# Fitting a nanobody to a surface of mixed grease and charge

How can a binder cover oily side chains when acidic ones lie right beside them? Hydrophobic groups favor burial, whereas carboxylates give up their water reluctantly unless offered polar partners. This is the problem posed by a largely helical site on a DUF4325 domain-containing protein from Methanobrevibacter.

Target sequence: MKTIIIKDLINHSLESNFAAYELFDVINQCPEEDIIIDFTDVTFISRSFAQAYFSKKIKCGKNINEINLSGEAKDFFNTIRRNFE

Starting nanobody: DVQLVESGGGLVQPGGSLRLSCAASGFTSSIKAMGWFRQAPGKEREFIGAIYIKVDLTYYAVSEKGRFTISRDNSKNTLYLQMNSLRPEDTAVYYCAASELFAFRYLREEEKYWGQGTLVTVSS

A model of the two together, with the target as the first chain:
């Protein structure tokens, strides 16, 4: 199991589809099959990040769990997630 | 200002190994990633790999996984590229780069700090 703390890796504001692409390039090279992505202190997620994130997640063969996302960013992220289920 | 100086390039035979160094100065706490690119004659600059400093993670271009290793010496502000099992196709100018942003591989060239490059020639 590997935990990725998004604010430390990327930023408090997740604005770029390219950041999501690079995040999944990193995840795909991890030897762990279970990945936790910790959204502590993430305050904003753009539509382009969220869409890129889920488009990559559905192609990823690993078990990826998101934790500690809250507030409006959580609601928005979950809204985008539904488009990929 | 962040300045990057590569060294360690040269002529090496196929199957050989070479270690490149990148001495960094003016390094700020805002730097999130450092890494290596290369540019072969007549080709576009190509990503090799990166290290994401705050989280101590490395990431490599898929084609280079297993032959190349990126490491860093924090006490000397030096980034290394260890290259093994070299082939003529690895002939290129190798560049060290640094970025204040995570999306290092996908960032535009003007959003990164660049070294001058060091030439690696793999030939009999």
């Amino acid at each position: 199991m590997k935990t990725i703390i998004i604010k430390d890796l990327i930023n408090h504001s997740l604005e770029s589809n390219f950041a999501a692409y690079e995040l999944f390039d990193v995840i795909n090279q991890c030897p762990e099959e279970d990945i936790i992505i910790d959204f502590t202190d993430v305050t904003f997620i753009s539509r382009s990040f969220a869409q890129a994130y889920f488009s990559k997640k559905i192609k990823c063969g690993k078990n990826i769990n998101e934790i500690n996302l809250s507030g409006e960013a959580k609601d928005f992220f979950n809204t985008i997630r539904r488009n990929f289920e | 200002d962040v300045q990057l100086v590569e060294s360690g390039g040269g002529l090496v035979q196929p199957g050989g190994s070479l270690r490149l160094s990148c001495a960094a100065s003016g390094f700020t706490s805002s730097i999130k990633a450092m890494g290596w690119f290369r540019q072969a004659p007549g080709k576009e600059r190509e990503f090799i790999g990166a290290i994401y400093i705050k989280v101590d993670l490395t990431y490599y271009a898929v084609s280079e996984k297993g032959r190349f290793t990126i490491s860093r010496d924090n006490s000397k502000n030096t980034l290394y590229l260890q290259m093994n099992s070299l082939r003529p196709e690895d002939t290129a100018v190798y560049y060290c780069a640094a970025s204040e942003l995570f999306a290092f591989r996908y960032l535009r060239e003007e959003e990164k700090y660049w070294g001058q490059g060091t030439l690696v020639t793999v030939s009999s």

Every structure here is predicted, and every effect comes from a computed assessment of the interface, not a measurement. Numbering is sequential along each chain and follows no antibody scheme. Each round makes substitutions in the current lead, the best binder so far, and they carry forward only if the variant takes its place.

## CDR3 and CDR1 at the target's helices

Round 1. In the binder's CDR3 loop, Phe102 nestles among target Leu9, Ile10, Ala19, Glu22 and Leu23. What does p.Phe102Leu do?

Result: It is predicted to weaken binding greatly, so the starting design stays. The variant has no reliable placement on the target. Leucine is hydrophobic too, but may be too small to fill the ring's space.

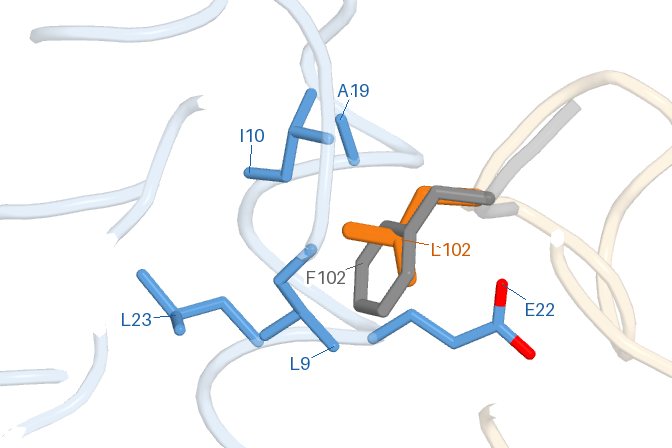
Binder p.Phe102Leu, old side chain gray and new one orange, with target Leu9, Ile10, Ala19, Glu22 and Leu23 in blue. In every panel, a dashed line is a polar contact in that particular model; the discussion ignores those that don't recur across predictions.

Round 2. CDR3's Tyr106 lies against target Phe18, Tyr21 and Glu22 and hydrogen-bonds to Asp25. How does p.Tyr106Arg compare?

Result: Predicted affinity is about the same, and tyrosine stays. Arginine still meets both target rings and forms salt bridges with Glu22 and Asp25, apparently an even trade for tyrosine's interactions.

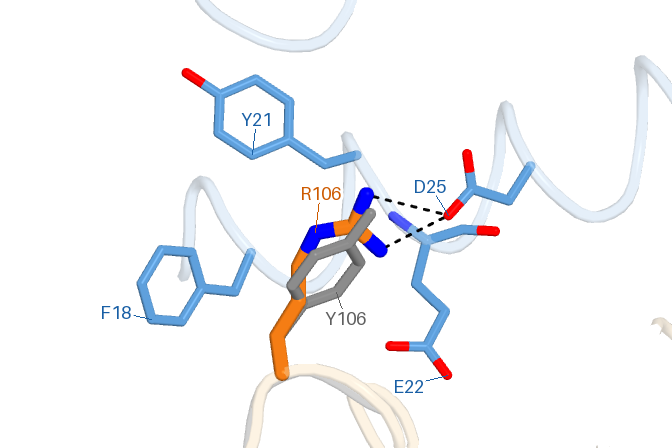
Binder p.Tyr106Arg beside target Phe18, Tyr21, Glu22 and Asp25.

Round 3. Lys32 in CDR1 only grazes target Leu9 and Ile10. What follows from p.Lys32Trp?

Result: The variant is expected to be a much weaker binder and is dropped. No dependable complex emerges, so it is only an inference that this edge lacks room for a rigid, bulky indole.

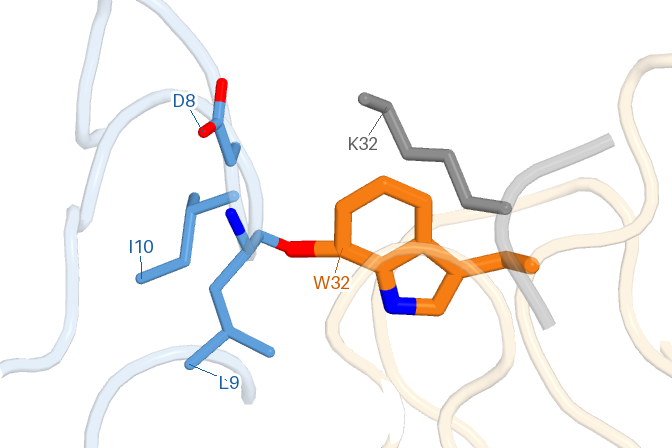
Binder p.Lys32Trp near target Asp8, Leu9 and Ile10.

Round 4. In CDR3, Leu101 has no lasting target contact, while Arg105 makes a backbone hydrogen bond to target Glu22 and a salt bridge with Asp25. What happens with p.Leu101Arg plus p.Arg105Phe?

Result: The pair is predicted to strengthen binding and enters the current lead. Phe105 keeps the backbone bond without the salt bridge, Arg101 finds no steady partner, and binder Lys32 settles against target Ile10. The salt bridge seems dispensable, though neither substitution can be credited alone.

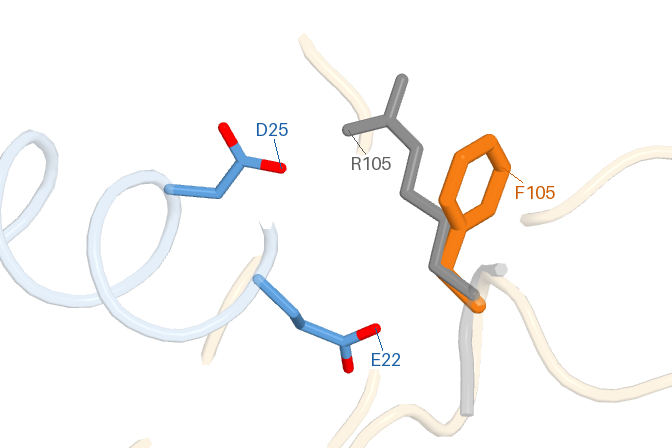
Binder p.Arg105Phe with target Glu22 and Asp25.

## CDR2 and the length of CDR3

Round 5. CDR2's Leu57 touches target Lys2, Ile4 and Val26, and the backbone of CDR3's Phe104 hydrogen-bonds to Glu22. How do p.Leu57His and p.Phe104Leu fare together?

Result: Predicted affinity is far lower, and neither is kept. The binding geometry is too uncertain to read. Polar histidine may suit leucine's greasy niche poorly, but losing the ring at 104 could also matter.

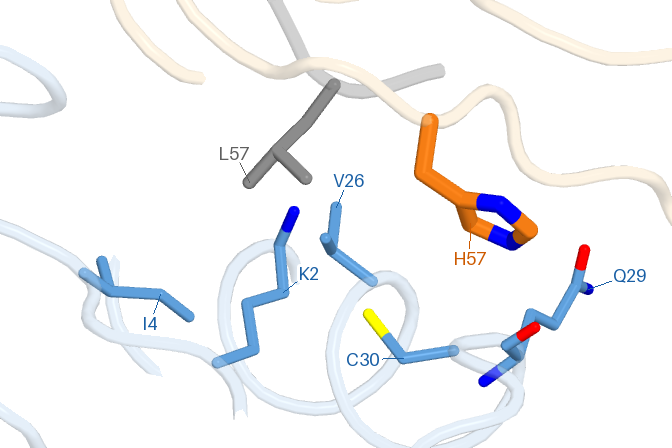
Binder p.Leu57His among target Lys2, Ile4, Val26, Gln29 and Cys30.

Round 6. Glu100 in CDR3 makes no persistent contact with the target. What comes of shortening it by one carbon, with p.Glu100Asp?

Result: This is predicted to boost binding, and the variant becomes the current lead. Asp100 also lacks a steady target partner, but binder Ala103 and Phe105 now lean on target Glu22. Binder Lys32 trades its packing against target Ile10 for a hydrogen bond to that residue's backbone. The shorter acid may act indirectly, by adjusting how the loop sits.

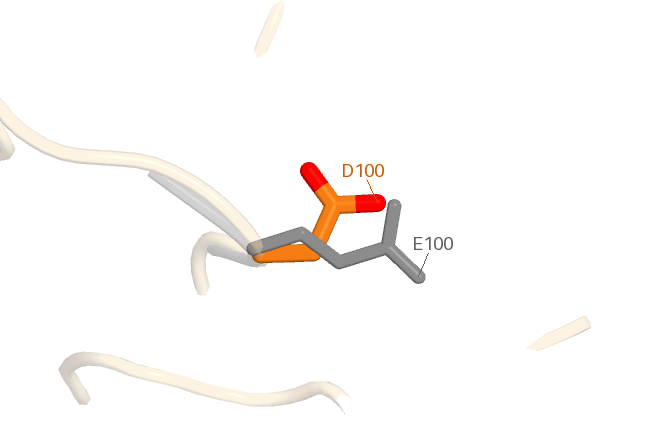
Binder p.Glu100Asp, with no target residue near enough to draw.

Round 7. CDR2's Tyr59 covers target Asp25, Val26 and Gln29, while binder Phe102 occupies the patch around target Leu9 and Leu23. What is the effect of p.Tyr59Gly with p.Phe102Gln?

Result: The design is predicted to bind much worse and is discarded. It cannot be positioned with confidence. Removing both rings probably sacrifices much buried surface, though their shares cannot be separated.

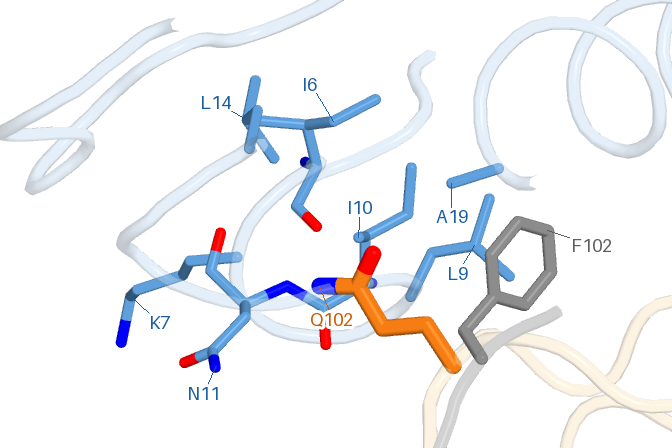
Binder p.Phe102Gln, overlaid on the earlier design's pose, with target residues including Leu9, Ile10 and Ala19.

Round 8. Further along CDR3, Glu111 has no regular partner on the target. What does p.Glu111Asp do?

Result: Predicted binding is essentially unchanged, so glutamate remains. Aspartate makes no steady contact either, suggesting that the interface is indifferent to the length of this acid.

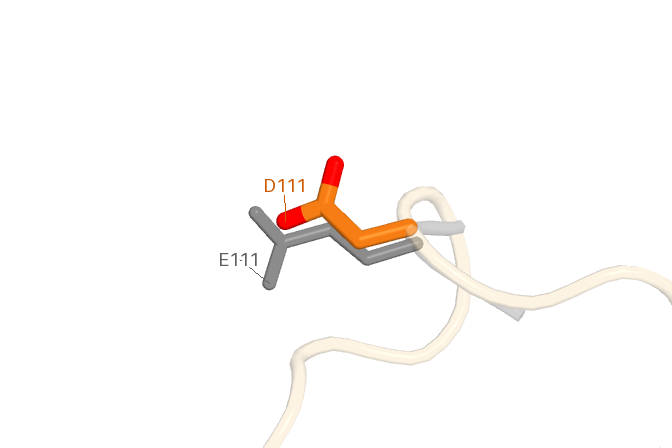
Binder p.Glu111Asp, with no target residue in drawing range.

Round 9. Ala103 in CDR3 rests against target Glu22. How does p.Ala103Pro affect the fit?

Result: Predicted affinity is higher, and proline joins the current lead. Its ring reaches target Phe18 and Ala19 as well as Glu22. The added nonpolar contact plausibly helps, and proline's restricted backbone may also hold the loop in a suitable shape.

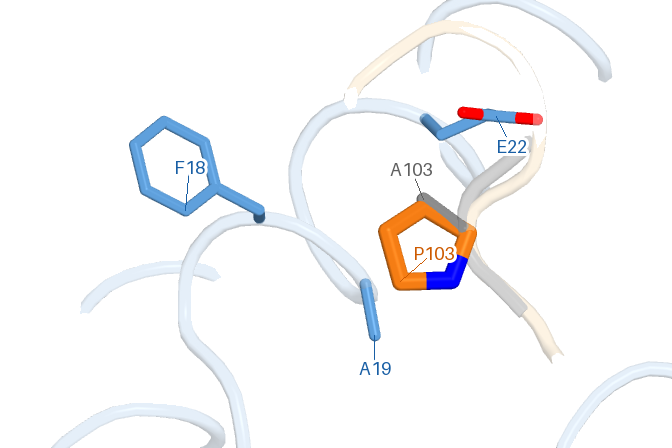
Binder p.Ala103Pro against target Phe18, Ala19 and Glu22.

## CDR2 where strand meets helix

Round 10. Binder Leu57 spans Lys2 and Ile4 on a target strand and Val26 on a helix. What happens when p.Leu57Asp puts an acid near that lysine?

Result: The substitution is predicted to diminish binding, so leucine stays. Asp57 forms a salt bridge with Lys2 but gives up the hydrophobic contacts. Binder Lys54 also pairs with target Asp8, while binder Phe105 loses its packing against Glu22 and Asp25. Salt bridges compete with water, and here they seem not to repay the lost packing.

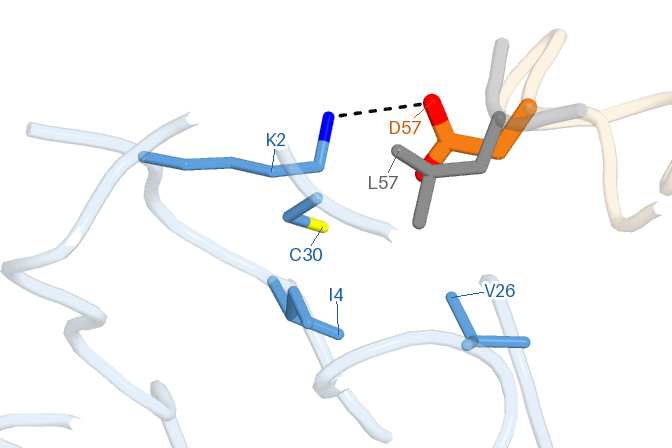
Binder p.Leu57Asp with target Lys2, Ile4, Val26 and Cys30.

Round 11. In CDR2, Lys54 just brushes target Asp8, and Tyr59 lies across Asp25, Val26 and Gln29. What do p.Lys54Pro and p.Tyr59Asp do together?

Result: A weaker binder is expected, and the current lead holds. Pro54 meets target Asp8 and Leu9. Asp59 hydrogen-bonds to Gln29 but sits near the like charge of Asp25, and binder Tyr60 loses its backbone bond to Gln29. Repulsion is a plausible cause, although proline may contribute.

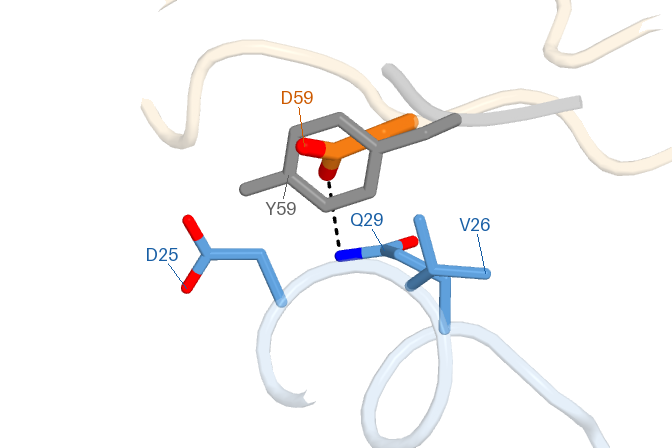
Binder p.Tyr59Asp beside target Asp25, Val26 and Gln29.

## CDR3 around target Glu22

Round 12. Binder Phe102 still contacts target Leu9, Ile10, Ala19, Glu22 and Leu23, but its loop neighbors have changed. How does p.Phe102Leu fare in this setting?

Result: It is again predicted to bind far worse and is set aside. Leucine reaches Leu9 and Ile10 but not Ala19, Glu22 or Leu23. This supports the idea that the larger ring is needed to span the patch.

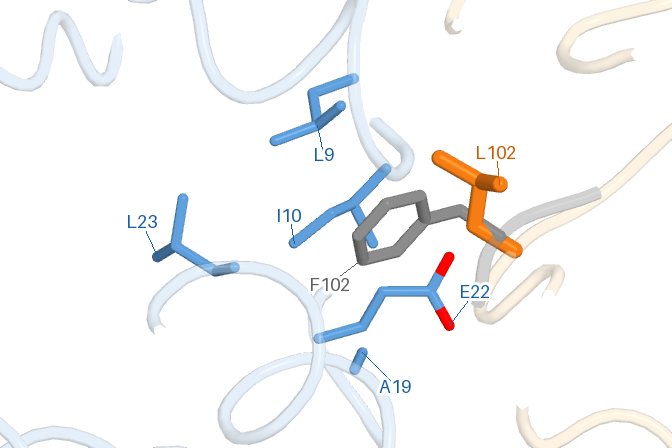
Binder p.Phe102Leu amid target Leu9, Ile10, Ala19, Glu22 and Leu23.

Round 13. Binder Pro103 touches target Phe18, Ala19 and Glu22, while binder Phe105 lies over Glu22 and Asp25 and bonds to Glu22 through its backbone. What if p.Pro103Ala and p.Phe105Arg restore the starting residues?

Result: Predicted affinity is much lower, so neither reversion is kept. Alanine touches only Phe18, and arginine retains just the backbone bond, without regaining its salt bridge. Lost packing at either or both positions is the likely cost.

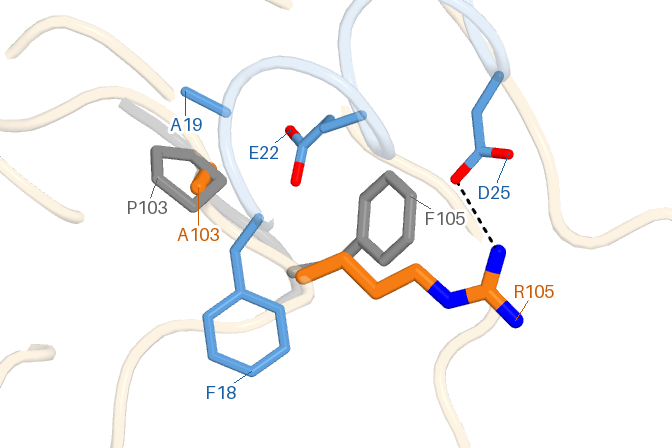
Binder p.Pro103Ala and p.Phe105Arg with target Phe18, Ala19, Glu22 and Asp25.

Round 14. Binder Tyr106 now contacts target Phe18, Tyr21 and Glu22, with a backbone hydrogen bond to Glu22. What does p.Tyr106Arg do in this version of the loop?

Result: It is predicted to strengthen binding and passes into the current lead. Arginine preserves those contacts and adds a salt bridge with target Asp25. In round 2, tyrosine already had a hydrogen bond to Asp25. Here it has none, which may explain why the same substitution now pays.

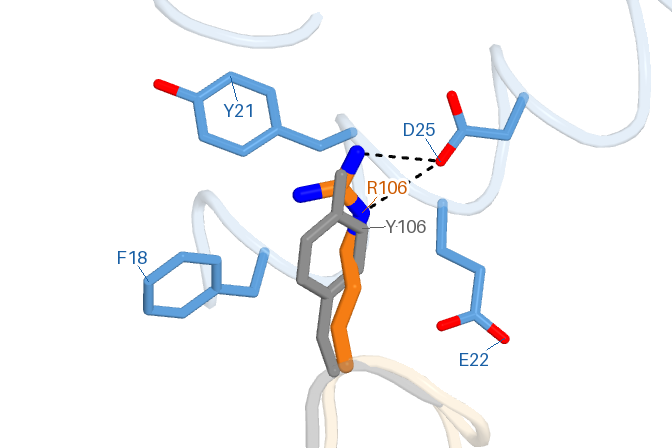
Binder p.Tyr106Arg facing target Phe18, Tyr21, Glu22 and Asp25.

Round 15. Binder Arg106 runs along target Phe18, Tyr21 and Glu22 to pair with Asp25. How does p.Arg106Lys, which keeps the charge, compare?

Result: The lysine variant is predicted to bind worse, and arginine stays. Lysine makes only glancing contact with Glu22. Charge alone seems insufficient: arginine's flat guanidinium group, like tyrosine's ring, offers a broad face that lysine lacks.

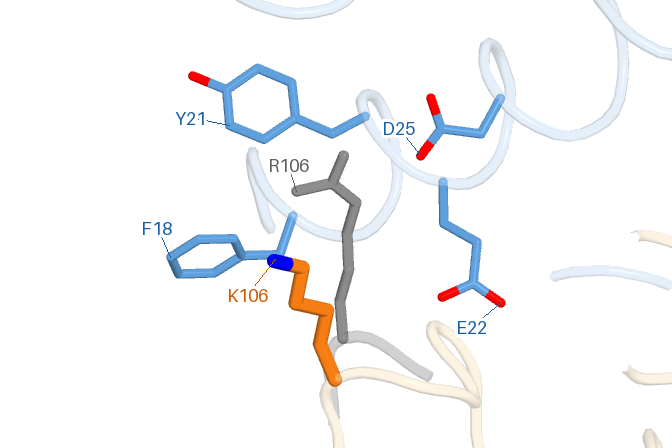
Binder p.Arg106Lys near target Phe18, Tyr21, Glu22 and Asp25.

## CDR2 and CDR3 around target Asp25

Round 16. Binder Tyr59 rests on target Asp25, Val26 and Gln29, and binder Phe104 offers its backbone to Glu22. What follows from p.Tyr59Ile with p.Phe104His?

Result: The pair is predicted to diminish binding sharply and is dropped. Both new residues keep their predecessors' partners, but binder Phe102 loses target Leu23, and Phe105 no longer presses against Glu22 and Asp25. Either substitution may have unsettled CDR3.

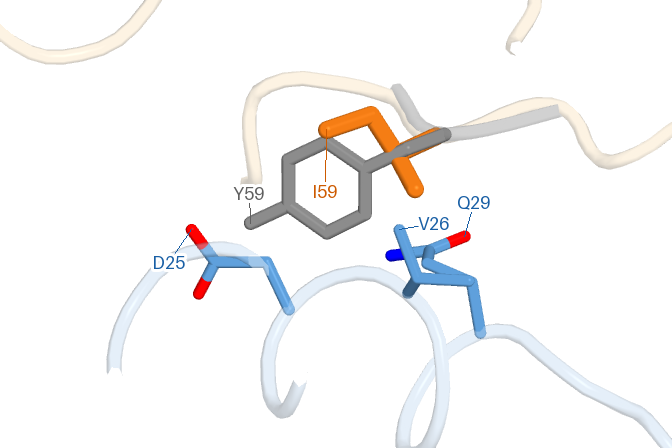
Binder p.Tyr59Ile with target Asp25, Val26 and Gln29.

Round 17. With binder Tyr59 on that same patch and Pro103 against target Phe18, Ala19 and Glu22, what do p.Tyr59Leu and p.Pro103Ala do?

Result: This is expected to be a far weaker binder, leaving the current lead in place. Leu59 keeps tyrosine's partners and adds Glu22, but Ala103 reaches only Phe18, and binder Phe105 loses its packing. Given round 9, removing proline probably explains part of the loss.

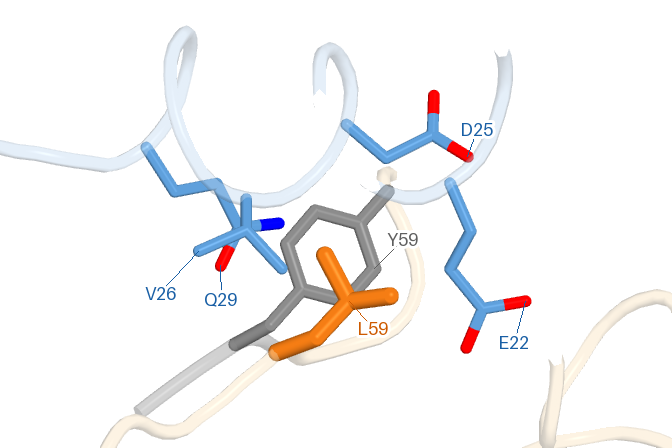
Binder p.Tyr59Leu beside target Glu22, Asp25, Val26 and Gln29.

Round 18. Binder Phe105 covers target Glu22 and Asp25 and bonds to Glu22 through its backbone. What is the effect of p.Phe105Val?

Result: Predicted affinity is roughly level, and phenylalanine is retained. Valine loses Asp25 but keeps both interactions with Glu22, suggesting that an aromatic ring is optional here.

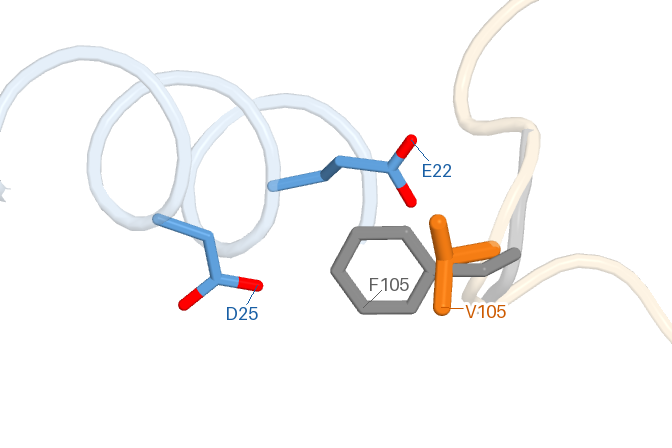
Binder p.Phe105Val next to target Glu22 and Asp25.

Round 19. Binder Leu57 contacts target Lys2, Ile4 and Val26, and Tyr59 contacts Asp25, Val26 and Gln29. How does p.Leu57Tyr with p.Tyr59Glu fare?

Result: The combination is predicted to weaken binding severely and is not adopted. No trustworthy arrangement emerges. Crowding at 57 and repulsion between Glu59 and target Asp25 are both possible causes.

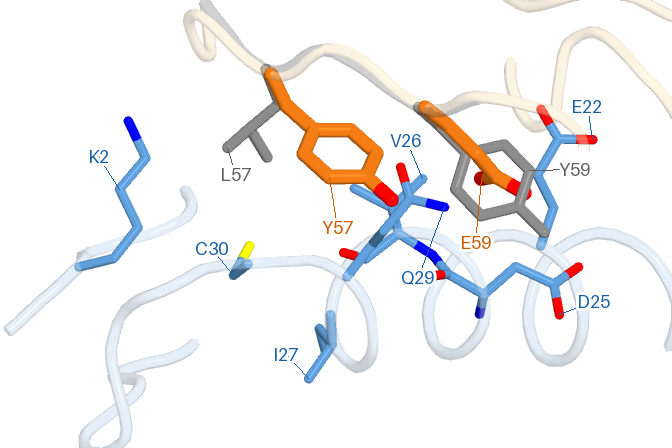
Binder p.Leu57Tyr and p.Tyr59Glu, overlaid on the earlier design's pose, with target residues including Lys2, Asp25, Val26 and Gln29.

## The whole interface

The best design comes from round 14 and carries p.Glu100Asp, p.Leu101Arg, p.Ala103Pro, p.Arg105Phe and p.Tyr106Arg. It is predicted to bind far better than the starting nanobody, and its interface is modelled with confidence.

Final sequence: DVQLVESGGGLVQPGGSLRLSCAASGFTSSIKAMGWFRQAPGKEREFIGAIYIKVDLTYYAVSEKGRFTISRDNSKNTLYLQMNSLRPEDTAVYYCAASDRFPFFRLREEEKYWGQGTLVTVSS

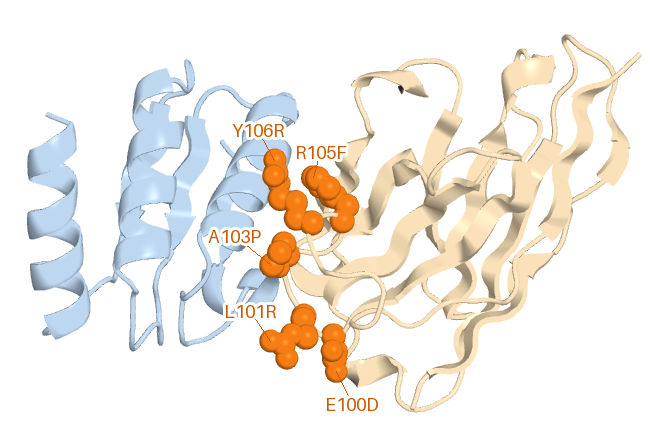
The final complex, target pale blue and binder pale orange, with side chains that differ from the start as orange spheres.

The predictions favor a binder whose CDR3 covers the hydrophobic patch while giving the acids polar partners. That means phenylalanine at 102, proline at 103 and, in this loop, arginine at 106 to meet both the target's rings and its Asp25. The backbone of binder residues 104 to 106, together with Tyr52, supplies hydrogen bonds to target Glu22. Position 105 accepts phenylalanine or valine, and aspartate is preferred to glutamate at 100 despite having no steady target contact.

In CDR2, the predictions favor leucine at 57 and tyrosine at 59, although Tyr59, like CDR3's Phe104, is only ever replaced alongside another residue. They argue against acids at 57 or 59, tryptophan at 32, lysine at 106 and a smaller side chain at 102. At this site, a salt bridge looks most useful when it adds to packing that stays intact.